# Designing a minibinder against a tyrosine recombinase domain

The target is a bacterial Tyr recombinase domain-containing protein.

Target sequence: MKERKHLSEQEVHSLISSLPDSINHIRNQCLIAVCFSHGLRASELTGLMLSDVNMDEKTIHITRLKNGLSTNQPLQSLEYQLLIQWLEQRNTSVHYAEPWLFLSRKGGRLSRQQIFRIIRDSGLSADLNIAAHPHMLRHACGYALADRGTDTRLIQDYLGHRNIQHTVLYTASNVARFRSIKL

Starting binder sequence: QPETPAQERERRRLFRRMYRGQREYHIADRRLRRGGGDDPELRREYERAKRERAEAVAPFREFLAALEQ

The predicted pose of the binder on its target:
């Protein structure tokens, strides 16, 4: 049996919609949406600051680790709506002054372990047949962009890849990109 | 009780004000720290942003408290 490497876009929406109602519900929905929309690694997600998000311009600054290409990217529709809800809830917390976009219950920066747990638990709640983890969301972003016919170099820049091989994997399986070729 | 349309508009207005104040404060704080923490002009910008954040936060939190009553 072949092990799955990523989630479909529909499965990502299932993760977001299937989260149990809890005090962290909005935060976790927003976190998953942001992670998918920008193809973030767990460490990049935990490092997002409030000042990285510009709700007026509807943009987010993505700092990539290990000399990756950092970019300003547009906020997507679903994540923008979830950010409104999360930022409002965040502003009611006694920890509102902290610089991190996503806060733990104690007001600190979320850990990578917490991110992994959040995503895994959301996959269980959505009744997926695999254990969800952050890299599956990043891969899902790359495949979704490829499915839309996005230029390979643009995908590479958007995801901050240093090595084009990862981007080629997303595009190589997409037969749709070749359908316009006529000999 | 559900919010009226007027209360919802005021919530969004106060939220945006508080959000902007917080964002500008963290930008000013970062600039000051990158400058070593003792640049007088960056210090003045930081102190201004700190005051403006506090002024933006208070109305939003008061609004929320009034809704709880």
């Amino acid at each position: 049996m072949k092990e799955r490497k990523h989630l479909s876009e529909q499965e990502v929406h299932s993760l977001i919609s299937s989260l149990p109602d809890s005090i962290n519900h909005i935060r976790n929905q927003c976190l998953i949406a942001v992670c998918f929309s920008h193809g973030l690694r767990a460490s990049e997600l935990t490092g997002l600051m409030l000042s990285d998000v510009n709700m007026d311009e509807k943009t987010i600054h993505i700092t990539r680790l290990k000399n990756g290409l950092s970019t300003n990217q547009p906020l997507q529709s679903l994540e923008y709506q979830l950010l409104i809800q999360w930022l409002e809830q965040r502003n009611t917390s006694v920890h509102y002054a902290e610089p991190w976009l996503f806060l733990s219950r104690k007001g600190g920066r979320l850990s990578r372990q917490q991110i992994f747990r959040i995503i895994r638990d959301s996959g269980l709640s959505a009744d997926l047949n695999i254990a969800a983890h952050p890299h599956m969301l990043r891969h899902a972003c790359g495949y979704a962009l490829a499915d839309r016919g996005t230029d390979t170099r643009l995908i590479q820049d958007y995801l901050g890849h240093r090595n084009i091989q990862h981007t080629v994997l997303y595009t190589a399986s997409n037969v749709a990109r070749f359908r316009s070729i006529k000999l | 009780q559900p919010e009226t349309p007027a209360q919802e508009r005021e919530r969004r207005r106060l939220f945006r004000r508080m959000y902007r104040g917080q964002r500008e404060y963290h930008i000013a704080d970062r600039r000051l720290r990158r400058g070593g923490g003792d640049d007088p002009e960056l210090r003045r910008e930081y102190e201004r942003a700190k005051r403006e954040r506090a002024e933006a936060v208070a109305p939003f939190r008061e609004f929320l408290a009034a809704l709880e009553q």

All structures and binding effects described here are predicted by computation rather than measured in a laboratory.

## Step 1: Binder position 16

The first substitution is arginine 16 to leucine. In the binder's first helix, Arg16 forms a salt bridge with target Asp56 and a hydrogen bond with target Tyr80.

Predicted affinity rises sharply, and this variant becomes the parent sequence, the basis for further substitutions. Leu16 only grazes Asp56, but binder Phe15 gains contact with target Met55 and Ile84, and binder Arg12 also reaches Ile84. Although some contacts disappear elsewhere, removing the long, charged side chain may let the helix settle against this hydrophobic patch.

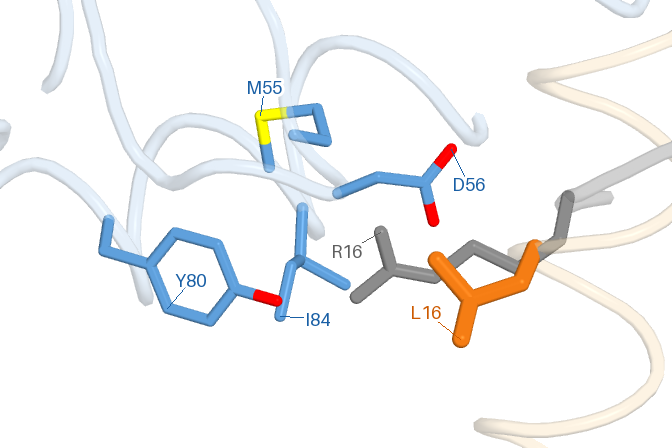
Arginine 16 to leucine, with the old side chain gray, the new one orange, and target Met55, Asp56, Tyr80 and Ile84 blue. These views use one predicted model apiece and draw its polar contacts as dashes; only those that persist from model to model count as bonds in the text.

## Step 2: Binder positions 22 and 25

This step combines glutamine 22 to methionine with tyrosine 25 to aspartate. Gln22 touches target Leu50, Asn91 and Tyr96 and hydrogen-bonds to the Tyr96 backbone, while Tyr25 lies against target Tyr96 and Ala97.

Predicted affinity falls steeply, and the binder can no longer be placed reliably. Losing the amide's hydrogen bond, the aromatic surface or both could be responsible.

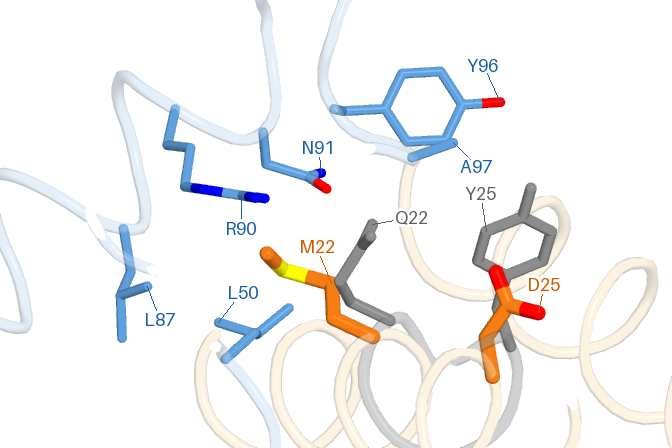
Glutamine 22 to methionine and tyrosine 25 to aspartate, near target Leu50, Asn91, Tyr96 and Ala97.

## Step 3: Binder positions 19 and 50

Tyrosine 19 to threonine accompanies lysine 50 to tryptophan. Tyr19 hydrogen-bonds to the target backbone at Val53 and Met55 and contacts Asn54, Met55 and Leu87. Binder Lys50 just brushes target Tyr96.

Predicted affinity holds steady, so the parent sequence stays. Thr19 still touches Met55 and Leu87, and Trp50 makes no lasting contact. New packing of binder Leu16 against target Met55 and Asp56 may offset the lost hydrogen bonds.

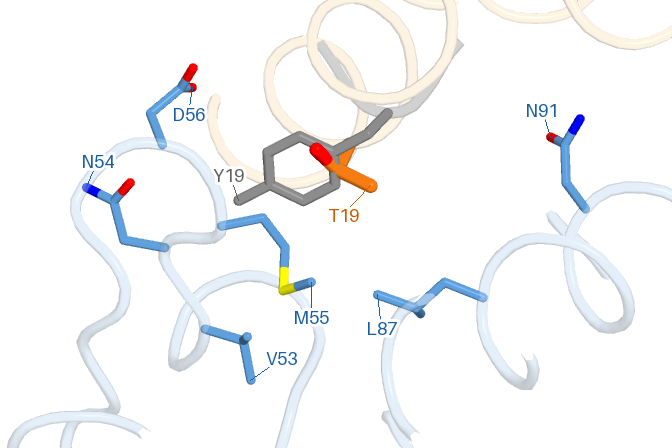
Tyrosine 19 to threonine, beside target Val53, Met55 and Leu87.

## Step 4: Binder position 53

In the second helix, the substitution is arginine 53 to methionine. Arg53 hydrogen-bonds to the backbone of target Asn91 and rests against target Tyr96.

The result is a large decrease in predicted affinity. Met53 preserves the Tyr96 contact, but its side chain cannot donate a hydrogen bond, which suggests that arginine's polar tip matters here.

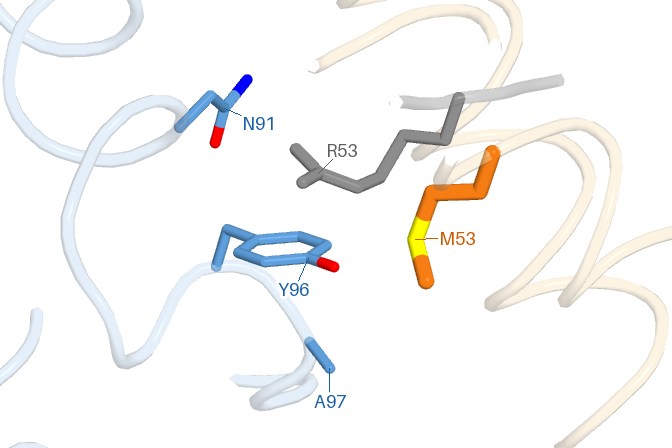
Arginine 53 to methionine, with target Asn91, Tyr96 and Ala97.

## Step 5: Binder positions 11 and 20

Arginine 11 to leucine is paired with arginine 20 to lysine. These arginines form salt bridges with target Glu88 and Asp56, respectively.

Predicted affinity decreases greatly, and no dependable binding arrangement emerges. Leucine cannot form a salt bridge, and lysine keeps the charge with a shorter reach, so either substitution could contribute.

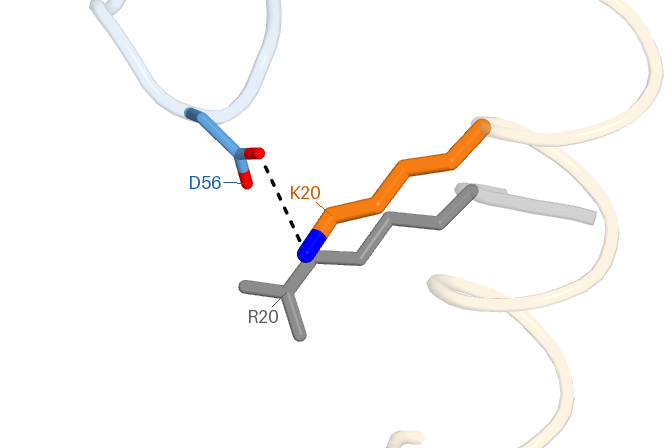
Arginine 20 to lysine, beside target Asp56.

## Step 6: Binder positions 53 and 60

Next come arginine 53 to glutamate and phenylalanine 60 to tyrosine. Arg53 engages target Asn91 and Tyr96, while Phe60 leans on target Glu88 and Thr92.

Predicted affinity falls far below that of the parent sequence. Glu53 scarcely reaches Tyr96, and Tyr60 only skims Glu88. Glutamate cannot donate arginine's hydrogen bond, and tyrosine's hydroxyl may be awkward to accommodate, but their effects cannot be separated.

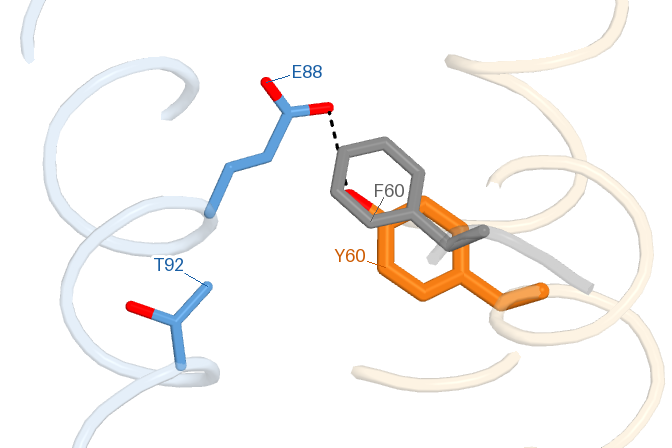
Phenylalanine 60 to tyrosine, with target Glu88 and Thr92.

## Step 7: Binder positions 12 and 30

The substitutions are arginine 12 to phenylalanine and arginine 30 to glutamine. Arg12 lies against target Ile84, and Arg30 has only marginal contact with target Ser51.

Predicted affinity increases, and both substitutions enter the parent sequence. Phe12 keeps the Ile84 contact, while Gln30 lightly brushes target Met49 and Ser51. An aromatic ring plausibly suits hydrophobic isoleucine better than a charged side chain does, although neither substitution is tested alone.

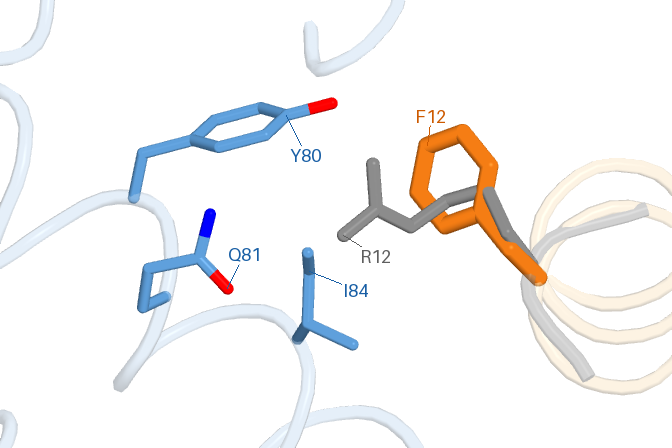
Arginine 12 to phenylalanine, near target Tyr80, Gln81 and Ile84.

## Step 8: Binder position 19

Tyrosine 19 to glutamine replaces the residue that bonds to the target backbone at Val53 and Met55 and touches Asn54 and Leu87.

Predicted affinity is essentially unchanged, and Tyr19 is retained. Gln19 contacts Met55 and Leu87 and hydrogen-bonds to target Asn91, while binder Leu16 again gains Met55. As in step 3, other contacts appear able to stand in for tyrosine's.

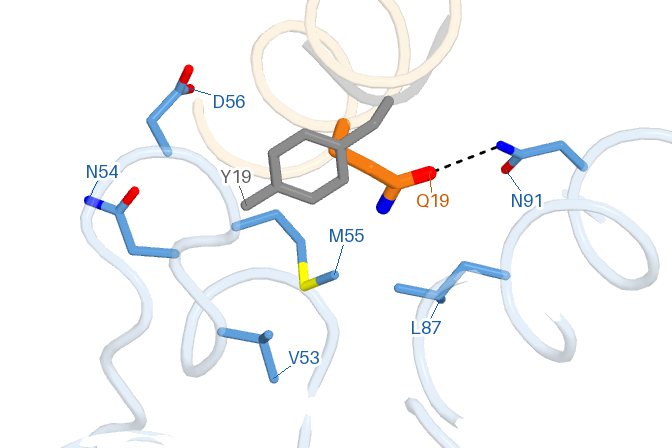
Tyrosine 19 to glutamine, among target Val53, Met55, Leu87 and Asn91.

## Step 9: Binder position 18

This step changes methionine 18 to serine. Met18 sits against target Asn91 and Thr92.

Predicted affinity falls sharply. Ser18 hydrogen-bonds to Asn91, but binder Phe15 loses target Met55, and binder Gln22 loses its packing with target Leu50 and Asn91. In this sequence context, the new hydrogen bond apparently does not repay the lost packing.

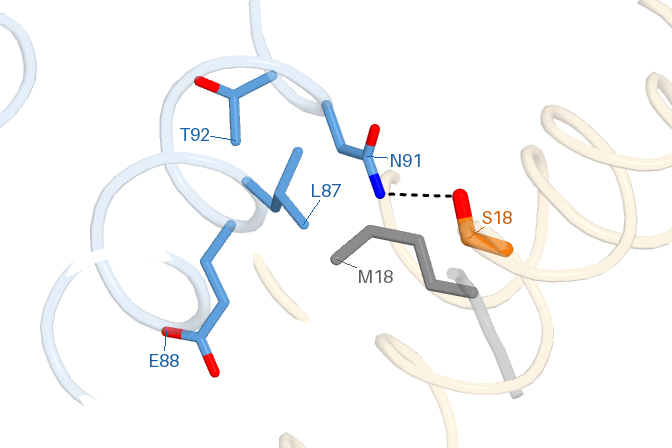
Methionine 18 to serine, with target Leu87, Glu88, Asn91 and Thr92.

## Step 10: Binder positions 18 and 62

Methionine 18 to serine now comes with glutamate 62 to alanine. Met18 touches target Asn91 and Thr92, whereas Glu62, in the second helix, has no stable partner on the target.

Again there is a large decrease in predicted affinity. Ser18 bonds to Asn91, the same packing is lost, and Ala62 makes no persistent contact. The resemblance to step 9 points to the serine as the likely cause.

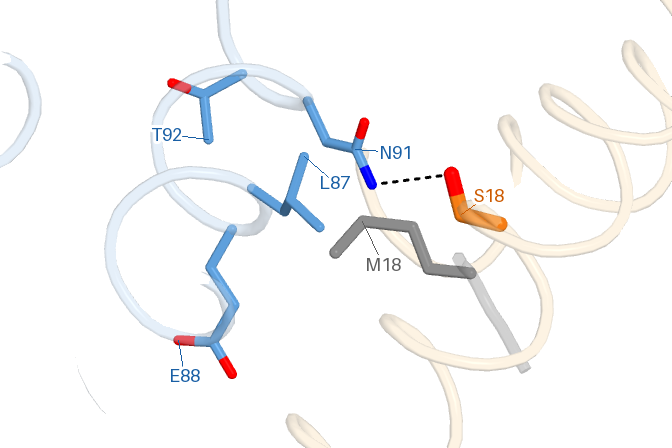
Methionine 18 to serine, beside target Asn91 and Thr92.

## Step 11: Binder positions 22 and 54

Glutamine 22 to alanine is combined with alanine 54 to valine. Gln22 fits among target Leu50, Asn91 and Tyr96, bonding to the Tyr96 backbone. Binder Ala54 has no regular target contact.

Predicted affinity decreases. Ala22 hardly reaches Leu50 and Asn91, and Val54 finds no partner. A methyl group probably cannot replace glutamine's length and amide, though an effect of the valine is not excluded.

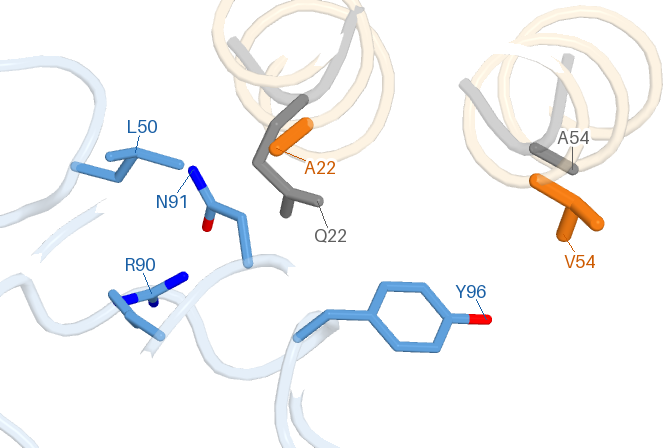
Glutamine 22 to alanine and alanine 54 to valine, with target Leu50, Asn91 and Tyr96.

## Step 12: Binder position 15

The substitution is phenylalanine 15 to methionine. The Phe15 ring nestles among target Met55, Ile84, Leu87 and Glu88.

Predicted affinity falls by a wide margin. Met15 keeps Ile84 and Glu88, and its backbone hydrogen-bonds to target Asn91, but it loses Met55 and Leu87. Hydrophobicity alone seems insufficient: a broad, rigid ring likely covers this patch better than a flexible chain.

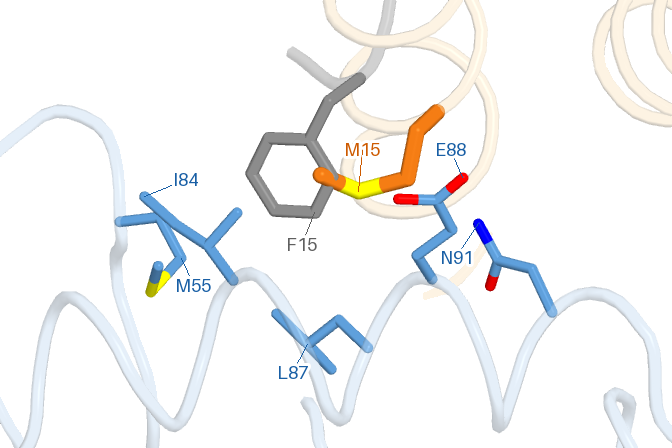
Phenylalanine 15 to methionine, among target Met55, Ile84, Leu87 and Glu88.

## Step 13: Binder positions 19 and 27

Tyrosine 19 to glutamine returns alongside isoleucine 27 to arginine. Tyr19 engages target Val53 through Met55 and Leu87, while Ile27 grazes target Ser51.

Predicted affinity stays about level, and neither substitution is kept. Gln19 touches Met55 and bonds to target Asn91. Arg27 is as peripheral as isoleucine, which may explain why its charge is tolerated.

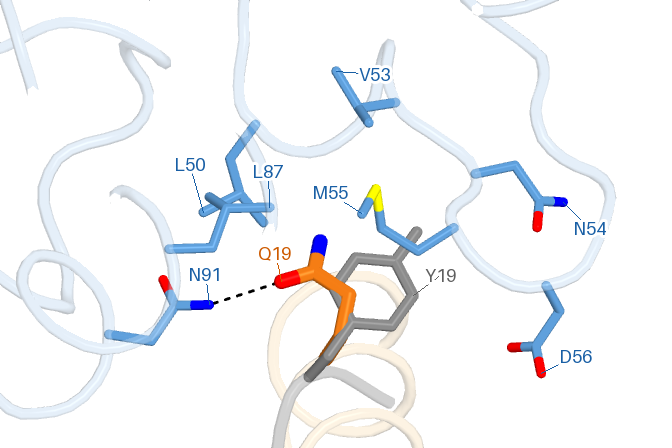
Tyrosine 19 to glutamine, near target Leu50, Met55, Leu87 and Asn91.

## Step 14: Binder positions 18 and 19

Here methionine 18 to serine joins tyrosine 19 to glutamine. Met18 contacts target Asn91 and Thr92, and Tyr19 bonds to the target backbone at Val53 and Met55.

Predicted affinity shows little change, and the parent sequence stands. Ser18 bonds to Asn91, and Gln19 touches target Met55 and Leu87. Unlike in steps 9 and 10, binder Phe15 keeps Met55 and binder Gln22 keeps target Leu50. Flexible glutamine may let the helix accommodate serine, so the effects of neighboring substitutions need not add up.

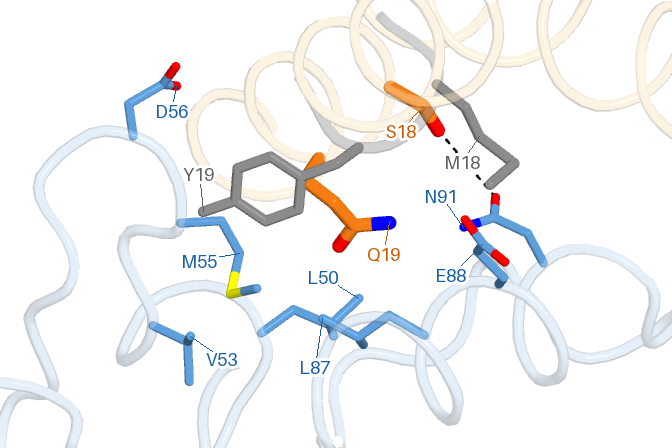
Methionine 18 to serine and tyrosine 19 to glutamine, with target Met55, Leu87 and Asn91.

## Step 15: Binder position 49

Alanine 49 to glycine alters a second-helix residue with no sustained target contact.

Predicted affinity remains much the same, and alanine stays. Gly49 makes no lasting contact either, and glycine's tendency to loosen helices has no evident cost here.

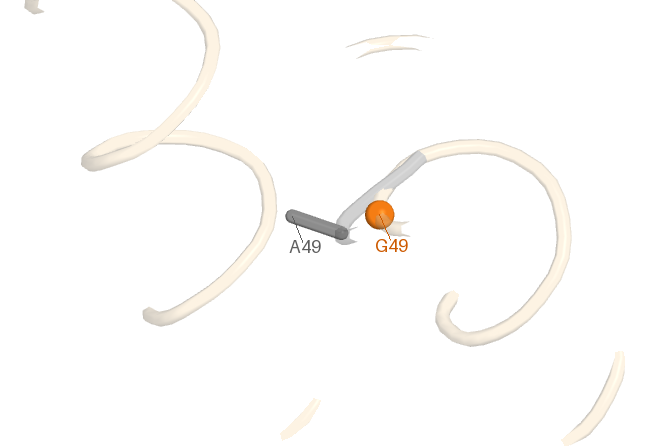
Alanine 49 to glycine, with no target residue near enough to show.

## Step 16: Binder position 68

Glutamate 68 to alanine removes a charge near the binder's C-terminus, where Glu68 has no consistent target partner.

There is no appreciable shift in predicted affinity, so the parent sequence is kept. Ala68 is likewise unengaged, suggesting that this charge contributes little.

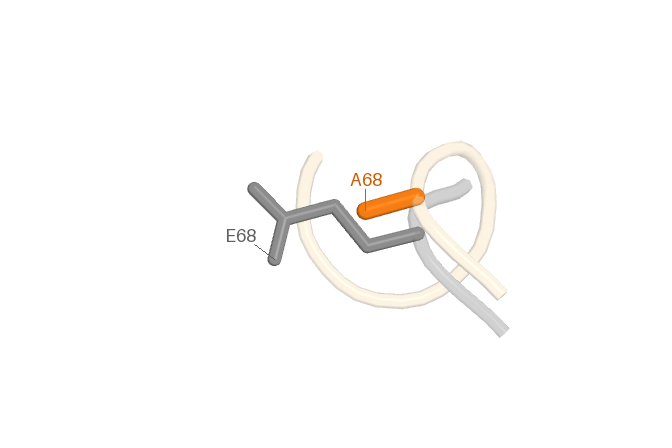
Glutamate 68 to alanine, with no target residue close enough to draw.

## Step 17: Binder position 53

Arginine 53 to methionine is repeated, now with Phe12 and Gln30 in the binder. Arg53 still bonds to the target's Asn91 backbone and lies along its Tyr96.

Predicted affinity falls, though less steeply than in step 4. Met53 retains only Tyr96. Binder Gln22 gains hydrogen bonds to Asn91 while losing its bond to Tyr96, a rearrangement that seemingly cannot replace the arginine.

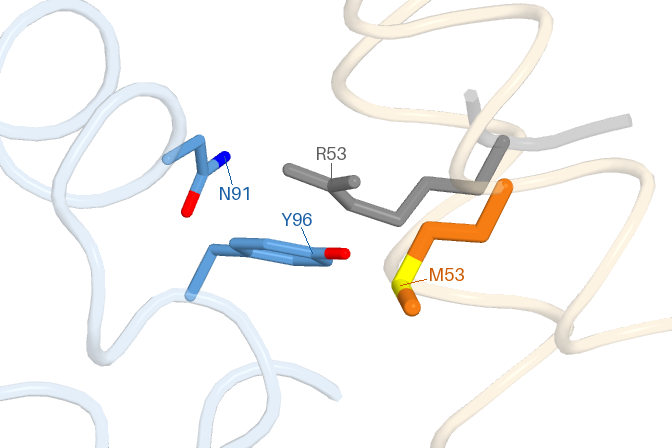
Arginine 53 to methionine, beside target Asn91 and Tyr96.

## Step 18: Binder positions 12 and 15

Phenylalanine 12 to tryptophan is paired with phenylalanine 15 to methionine. Both original rings touch target Ile84, and Phe15 also meets target Met55, Leu87 and Glu88.

Predicted affinity decreases sharply, and the binder's placement becomes uncertain. Step 12 suggests that Met15 could account for the decrease, leaving tryptophan's own effect unknown.

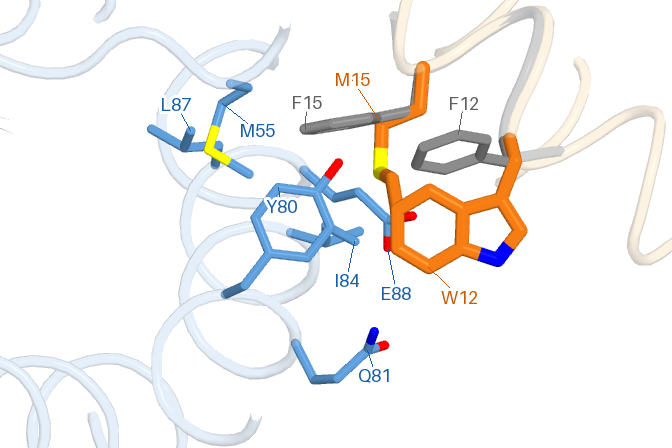
Phenylalanine 12 to tryptophan and phenylalanine 15 to methionine, overlaid on the parent's pose near target Met55, Ile84 and Leu87.

## What the target wants from a binder

The best design is the parent sequence from step 7, with predicted affinity far above the start. It carries arginine 12 to phenylalanine, arginine 16 to leucine and arginine 30 to glutamine.

Final binder sequence: QPETPAQERERFRLFLRMYRGQREYHIADQRLRRGGGDDPELRREYERAKRERAEAVAPFREFLAALEQ

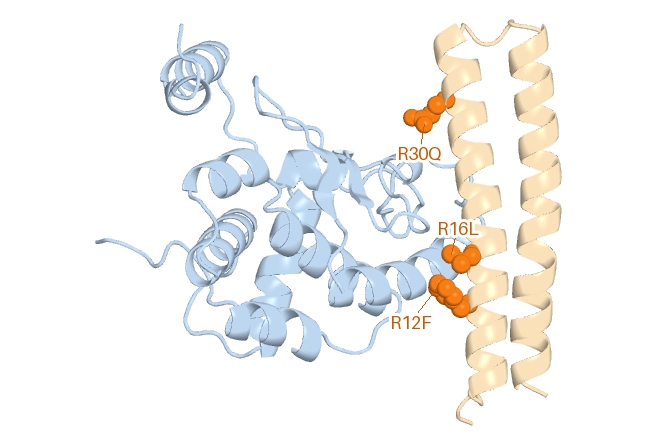
The final complex, with the target pale blue, the binder pale orange and the substituted side chains as orange spheres.

The predictions favor a hydrophobic face on the binder's first helix, directed at target Met55, Ile84 and Leu87. Phenylalanine is preferred at position 15 and leucine over arginine at 16, while Phe12 is favored together with Gln30.

Around target Asn91 and Tyr96, they favor long polar side chains that both pack and hydrogen-bond to the backbone, as binder Gln22 and Arg53 do. Binder Tyr25 and Phe60 add aromatic packing, and Arg11 and Arg20 pair with target Glu88 and Asp56, although the evidence for these comes only from paired substitutions. Binder position 19 accepts smaller polar residues, and positions 27, 49, 50 and 68 tolerate the substitutions tried.

The predictions argue against methionine at binder positions 15 or 53, against serine at 18 while Tyr19 remains, and, less certainly, against removing the amide at 22.